Scientist: The target is a peptidoglycan recognition protein family domain-containing protein from a Desulfobacteraceae bacterium: MKEIKKIILHCSDSDFGSVSVIDEWHKNRGWDGIGYHYVITNGVQESCRPYKGSNDGIIQEGRNIEKQGAHVRGHNSDSIGICLIGKHHFTGKQMFDALPTLLNVLLSSYKLTPDNIFGHNEFNPEKTCPNFNVNDLRNLLKGMTNDIPGKSV

The starting minibinder is: MDEEEELLEELYNLDPDASPRETLAAIAKILEKFGYTKSLKVVRAAASSDDEGDEQSVNSAFFRIQGELYREMKEKQQ

Co-folded model of the target and the binder:
């Protein structure tokens, strides 16, 4: 992997999933396993299983962060790929907890800003992935980083 | 347990199978319960949109609601 310059958001286009499930799907297509670095679960990790809150909003590590991902042609060499399990619906734990938490950690760790976060569809306009407006997410994160520093005790 | 932790716990436990309309209504009830009137306006604006059946619009509304809620929580701490 080159120096990380951006984070790219995806959805799984499914109502269930996990790192293990996506890894199997990618291998069955003849690929070298999971192309994303992180997966955020939605409480249904396998097909035909009931929702479990303990499996919702879990940040799973996919491909090793030091390795080039396989998630957007032309952008894999300098980006982190994050996949939210979901198609048209995402849970409160995913959207209010896991996603902002992971992004704030990655922005800090790699000295990035919210302007370095993109949706898959911003590179492939024919796609709807990740099925939410990433500009609204960037604006949320900018508001958090531009706040007045914590007051002295 | 402070009220901010209770608020977040309720947002984390939103019904994952609820419709877009039901989800926005649930968020509105939570914000009203805890007295976040500025954030409540954002939720009600999203709920009154002609796109209320559009899951992508609801997904994006989460970020706008969170942004206003974060600001409103900071104001109440000052």

Where do they meet?

Colleague: Mostly along the binder's helix 4, which covers a hydrophobic patch formed by the target's M95, F96, L99, F132, L137 and L140. Target loops around H88 and N131 flank it, and the binder's helix 1 lies near the target's K93 and D97. All structures and outcomes here are computed, with the interface assessed in models rather than measured.

Scientist: The starting design is our first running best. Is its L11M/Y70F mutant predicted to bind more tightly or more loosely?

Colleague: Far more loosely. On helix 4, F70 still rests against the target's M144 and D147, but lacks the hydroxyl that hydrogen-bonds to D147. On helix 1, M11 loses leucine's light touch on the target's F96. Either replacement could be responsible.

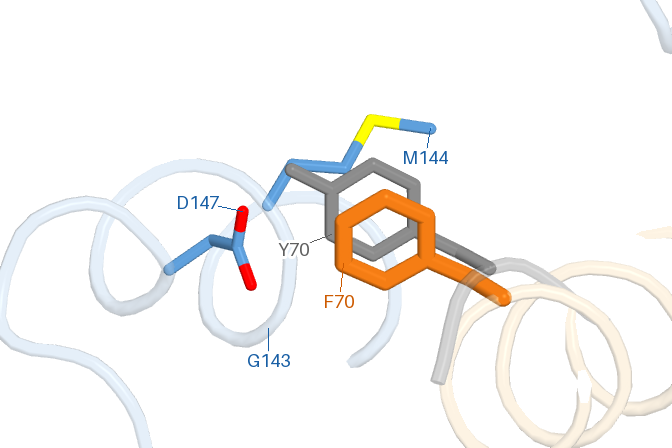
Y70F near the target's M144 and D147, with the old side chain gray, the new one orange and target residues blue. Throughout, dashed lines are the polar contacts of just the one model drawn; the text follows the consensus of the predictions, so the two can differ.

Scientist: Does E55Q leave the target more firmly bound in the model?

Colleague: No, about as firmly, so E55 stays. This helix 4 position lies against the target's H88 either way. Glutamine adds a hydrogen bond to the H88 backbone, but neither that nor removing the charge brings a clear benefit.

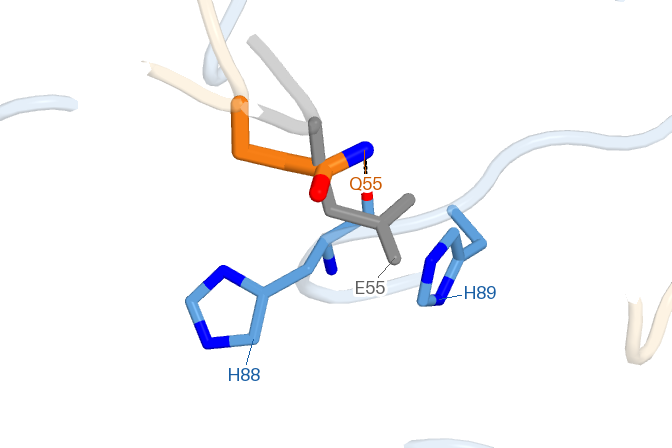
E55Q beside the target's H88 and H89.

Scientist: Does Q66F bring stronger predicted binding?

Colleague: No, it weakens. Q66, on helix 4, contacts the target's F96 and L140 and hydrogen-bonds to the backbone of M95. Phenylalanine keeps the nonpolar contacts and reaches M144, but cannot make that bond, which may be the cost in this design.

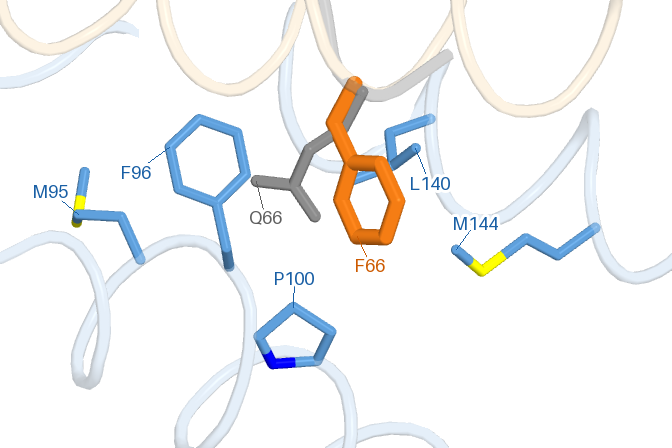
Q66F among the target's M95, F96, L140 and M144.

Scientist: Is N59V expected to tighten or loosen binding?

Colleague: To loosen it greatly. From helix 4, the N59 amide hydrogen-bonds to the target backbone at H88 and N131, bridging two loops. Valine touches the target's F90 and F132 but makes neither bond, and the binder's Q56 loses contact with N131. Nonpolar contact seems a poor substitute for that bridge.

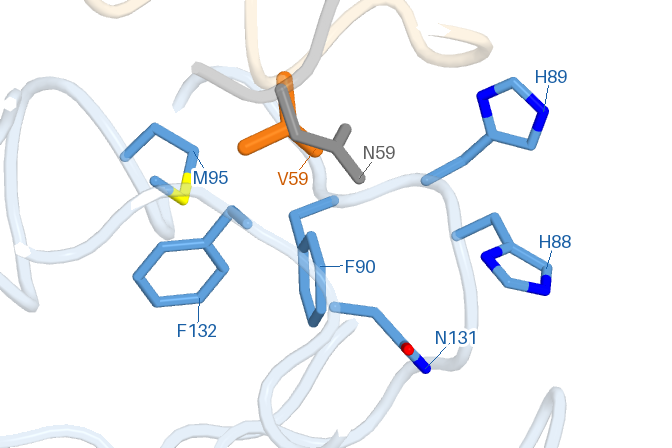
N59V with the target's H88, F90, N131 and F132.

Scientist: Would N59D/F63I hold the target more firmly in the prediction?

Colleague: No, far less firmly, and the mutant has no reliable placement, so its contacts are unknown. Aspartate lacks asparagine's hydrogen-bond donor. Isoleucine is smaller than F63, which reaches from helix 4 to the target's M95, L99, F132, L137 and L140. Both changes could plausibly hurt.

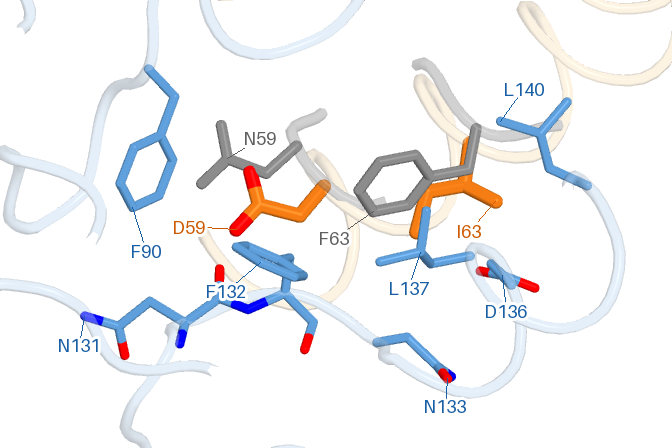
N59D/F63I laid onto the earlier design's pose, near the target's F90, N131, F132 and L137.

Scientist: Does Y12R/E55H strengthen computed binding?

Colleague: Yes, plainly, and it becomes the running best. On helix 1, Y12 lay against the target's K93, F96 and D97. R12 keeps the D97 contact, and its backbone hydrogen-bonds to that of K93. H55 rests on the target's H88, as glutamate did. Arginine near an aspartate is reasonable chemistry, but no salt bridge appears, and the credit cannot be divided between the replacements.

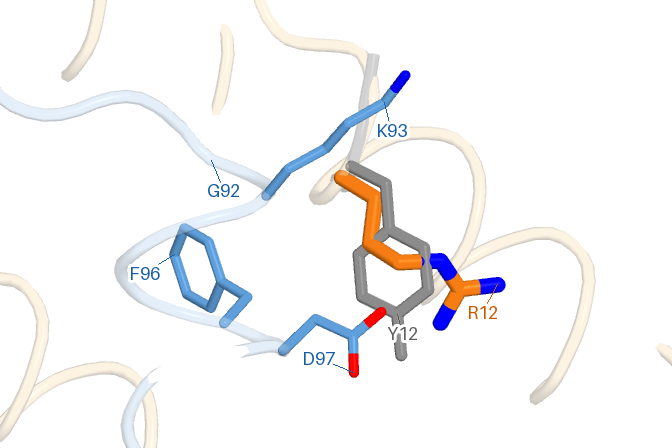
Y12R beside the target's K93, F96 and D97.

Scientist: Is Q56V/N59T modelled as tighter or looser than this new running best?

Colleague: Looser. V56, on helix 4, keeps glutamine's contact with the target's N131. T59 touches F90 and F132 but loses the hydrogen bond to the N131 backbone. That echoes N59V and suggests a short polar side chain cannot stand in for the amide, though V56 may contribute.

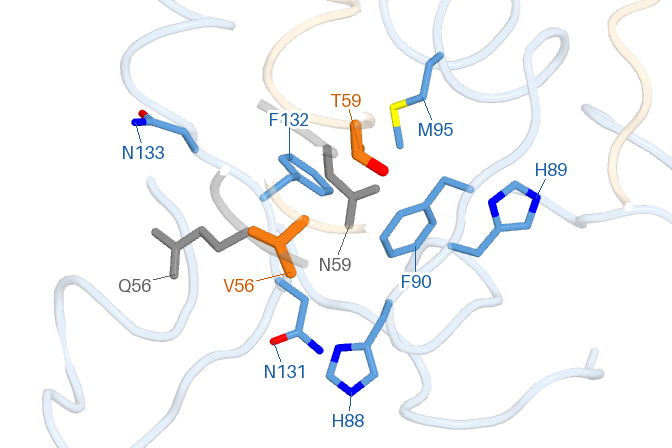
Q56V/N59T near the target's F90, N131 and F132.

Scientist: Is the predicted hold any firmer with R12M?

Colleague: No, it is much the same, and R12 stays. Methionine keeps the backbone hydrogen bond to the target's K93 and lies against K93 and D97. A bond between backbones needs no particular side chain, and the positive charge appears dispensable.

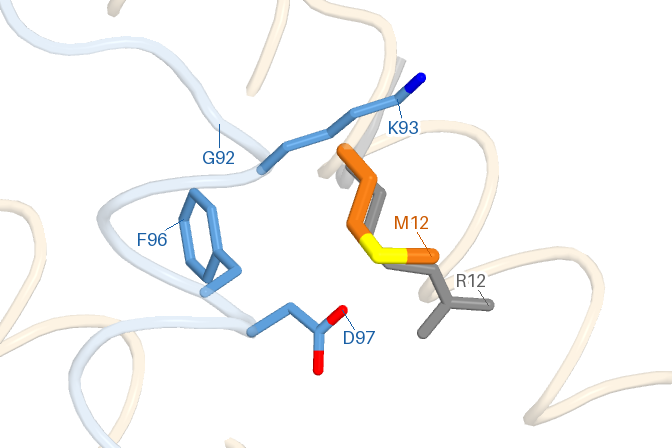
R12M beside the target's K93 and D97.

Scientist: Does Q66F/Y70N give stronger binding in the model?

Colleague: No, it roughly matches the running best and is not kept. F66 again loses the bond to the target's M95 while contacting F96 and L140. N70 only grazes L140 and M144, whereas tyrosine rested on M144. The contacts do not explain why Q66F is tolerated here, since both the accompanying replacement and the parent design differ.

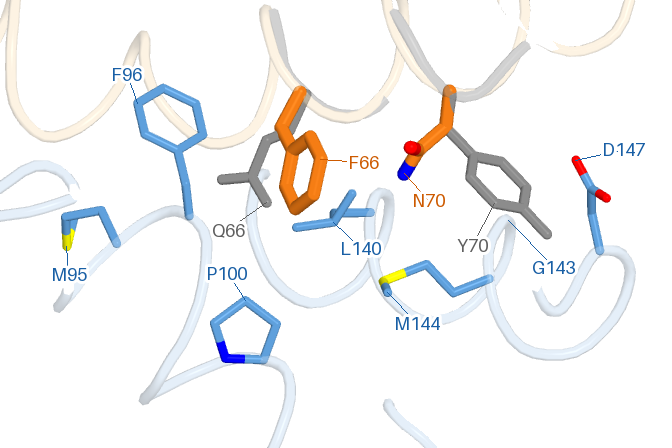
Q66F/Y70N near the target's M95, F96, L140 and M144.

Scientist: Is A18I/S60E/Y70M predicted to be tighter or looser?

Colleague: Looser. S60, on helix 4, hydrogen-bonds to the backbone of the target's N133. Glutamate loses that bond and brings a negative charge near D136. In a binder loop, I18 loses alanine's faint contact with the target's H89, while M70 still meets M144. I suspect S60E, but it is not isolated.

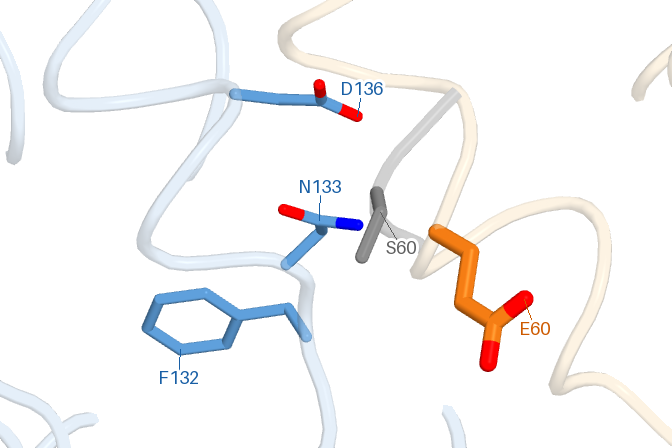
S60E near the target's N133 and D136.

Scientist: Does N59F make for a firmer modelled hold?

Colleague: No, a far less firm one. The ring touches the target's H88, H89, F90, M95 and F132, but the hydrogen bond to N131 disappears. The binder's S60 also loses its bond to N133, and F63 its contact with L99. The bulk probably disturbs the seating of helix 4.

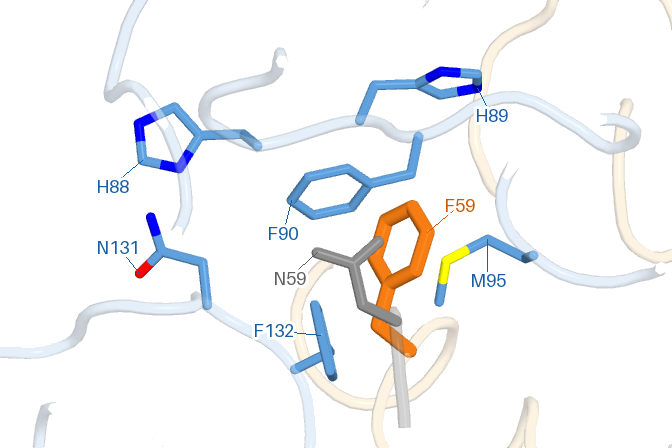
N59F among the target's H88, H89, F90, M95 and F132.

Scientist: Is stronger binding expected from L11D/L14D/A18G?

Colleague: No, much weaker, and the model cannot place this mutant with confidence. In the running best, L11 rests on the target's F96, the loop residue L14 brushes it, and A18 grazes H89. Aspartates would suit that aromatic surface poorly, and glycine may loosen the loop, but these are inferences.

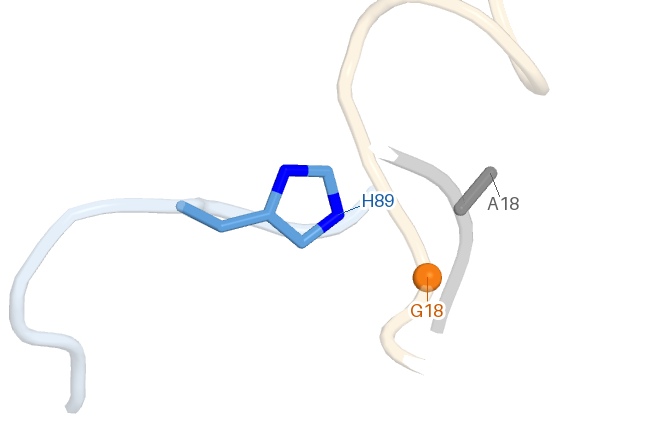
A18G laid onto the earlier design's pose, near the target's H89.

Scientist: Does Q56I tighten or loosen predicted binding?

Colleague: It plainly tightens it, giving a new running best. Glutamine contacted only the target's N131, whereas isoleucine also reaches T128 and F132, and the binder's H55 now touches N131 too. A branched hydrophobic side chain seems to fit this loop well. Valine, tried alongside N59T, reached only N131, so the extra length may matter.

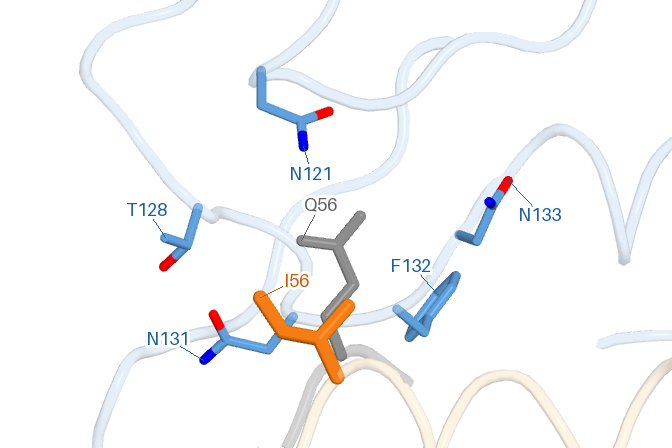
Q56I against the target's T128, N131 and F132.

Scientist: Would S60K/F63L bind more firmly in the model?

Colleague: No, far less firmly. K60 loses the bond to the target's N133 and only skims D136, despite their opposite charges. L63 falls short of L99 and L140, both of which phenylalanine reached, and the binder's I56 loses T128. Either replacement could account for the drop.

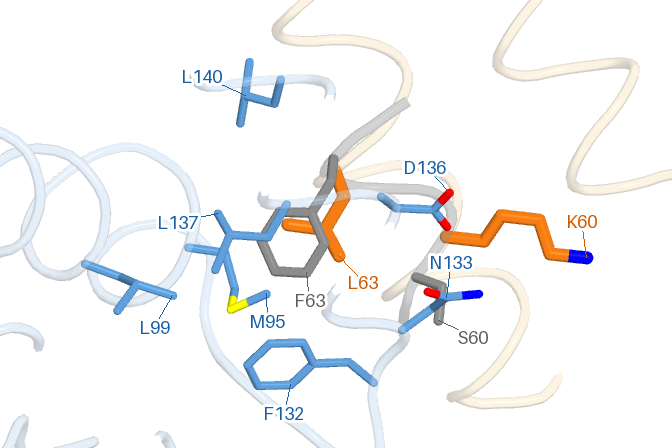
S60K/F63L near the target's L99, N133, D136 and L140.

Scientist: Does K74R strengthen predicted binding?

Colleague: No, it stays about level, so K74 remains. Near the end of helix 4, lysine just brushes the target's D147, and arginine brushes G143 and N146 instead. Such glancing contacts probably contribute little.

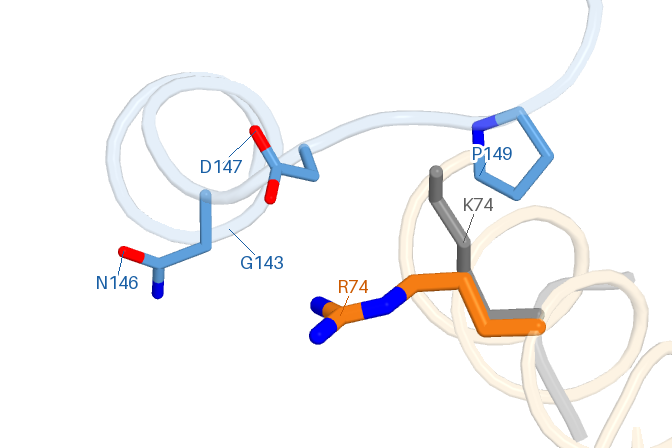
K74R near the target's G143, N146 and D147.

Scientist: Is R71K computed to be tighter or looser?

Colleague: Neither, and it is not adopted. Both side chains are positively charged, and neither makes lasting contact with the target from this helix 4 position.

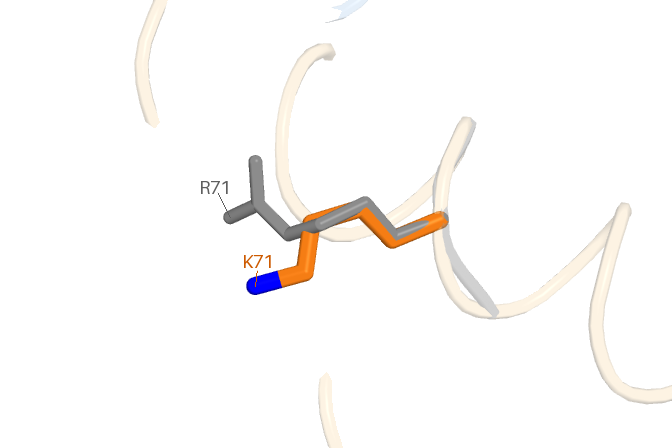
R71K, with no target residue close enough to be drawn.

Scientist: Does P20G/G53S/F62I give a firmer predicted hold?

Colleague: Yes, plainly firmer, and it becomes the running best. On helix 4, I62 contacts the target's M95 and F96 just as phenylalanine did. G20, on helix 2, has less contact with H89 than proline had, and position 53, in a loop, makes no consistent contact before or after. The binder's F63 even loses L140. These contacts do not explain the gain, and no single replacement can claim it.

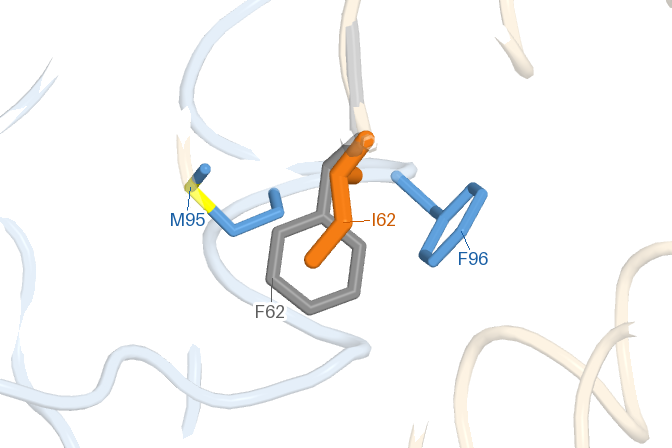
F62I against the target's M95 and F96.

Scientist: Does R12Q/N59F bring stronger binding in the prediction?

Colleague: No, it weakens. Q12 keeps the backbone bond to the target's K93 and the contact with D97. F59 touches H89, F90 and M95 but forfeits the bonds to H88 and N131, although the binder's H55 gains one to H88. Since N59F hurt on its own earlier, it is the likelier cause.

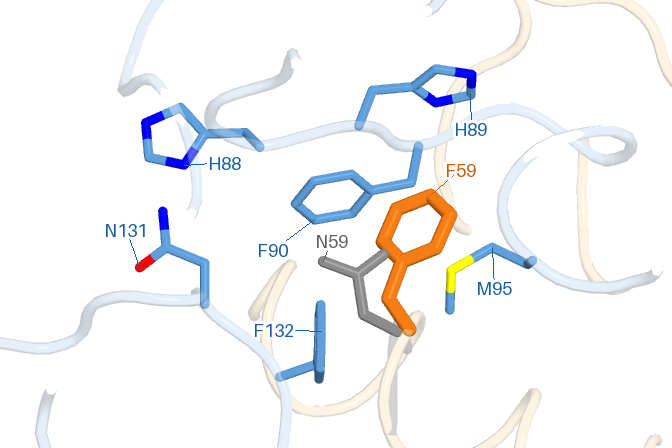
N59F near the target's H88, H89, F90, M95 and N131.

Scientist: Which design is best overall?

Colleague: The one carrying Y12R/P20G/G53S/E55H/Q56I/F62I. Its interface is modelled with confidence, and its predicted binding is far better than the starting design's.

Its sequence is: MDEEEELLEELRNLDPDASGRETLAAIAKILEKFGYTKSLKVVRAAASSDDESDHISVNSAIFRIQGELYREMKEKQQ

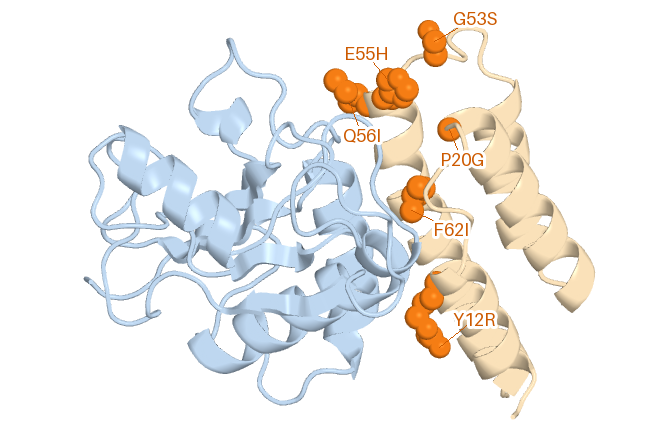
The final complex, with the target pale blue, the binder pale orange and side chains that differ from the start as orange spheres.

Scientist: So what does this target want from a binder?

Colleague: The predictions favor a helix that covers the hydrophobic patch and hydrogen-bonds to the backbone around it. The clearest preferences are asparagine at binder position 59, bridging the target's H88 and N131, and isoleucine at 56, against T128, N131 and F132. They also favor the large F63 ring in the patch and the small S60 bonded to N133, although those were only changed alongside other positions.

Around that core, the binder's L11, L14, I27 and I62 give the target's F96 nonpolar cover. Q66 bonds to M95, Y70 bonds to D147 and R64 forms a salt bridge with D136, though the first two can be replaced together with little effect and R64 is untested. Positions 12, 55, 71 and 74 each tolerate an alternative.

The models argue against replacing N59, shrinking F63, putting long charged side chains at 60 or placing acidic ones against the target's F96. Extra contact is not expected to help if it costs the hydrogen bonds to the target's loops.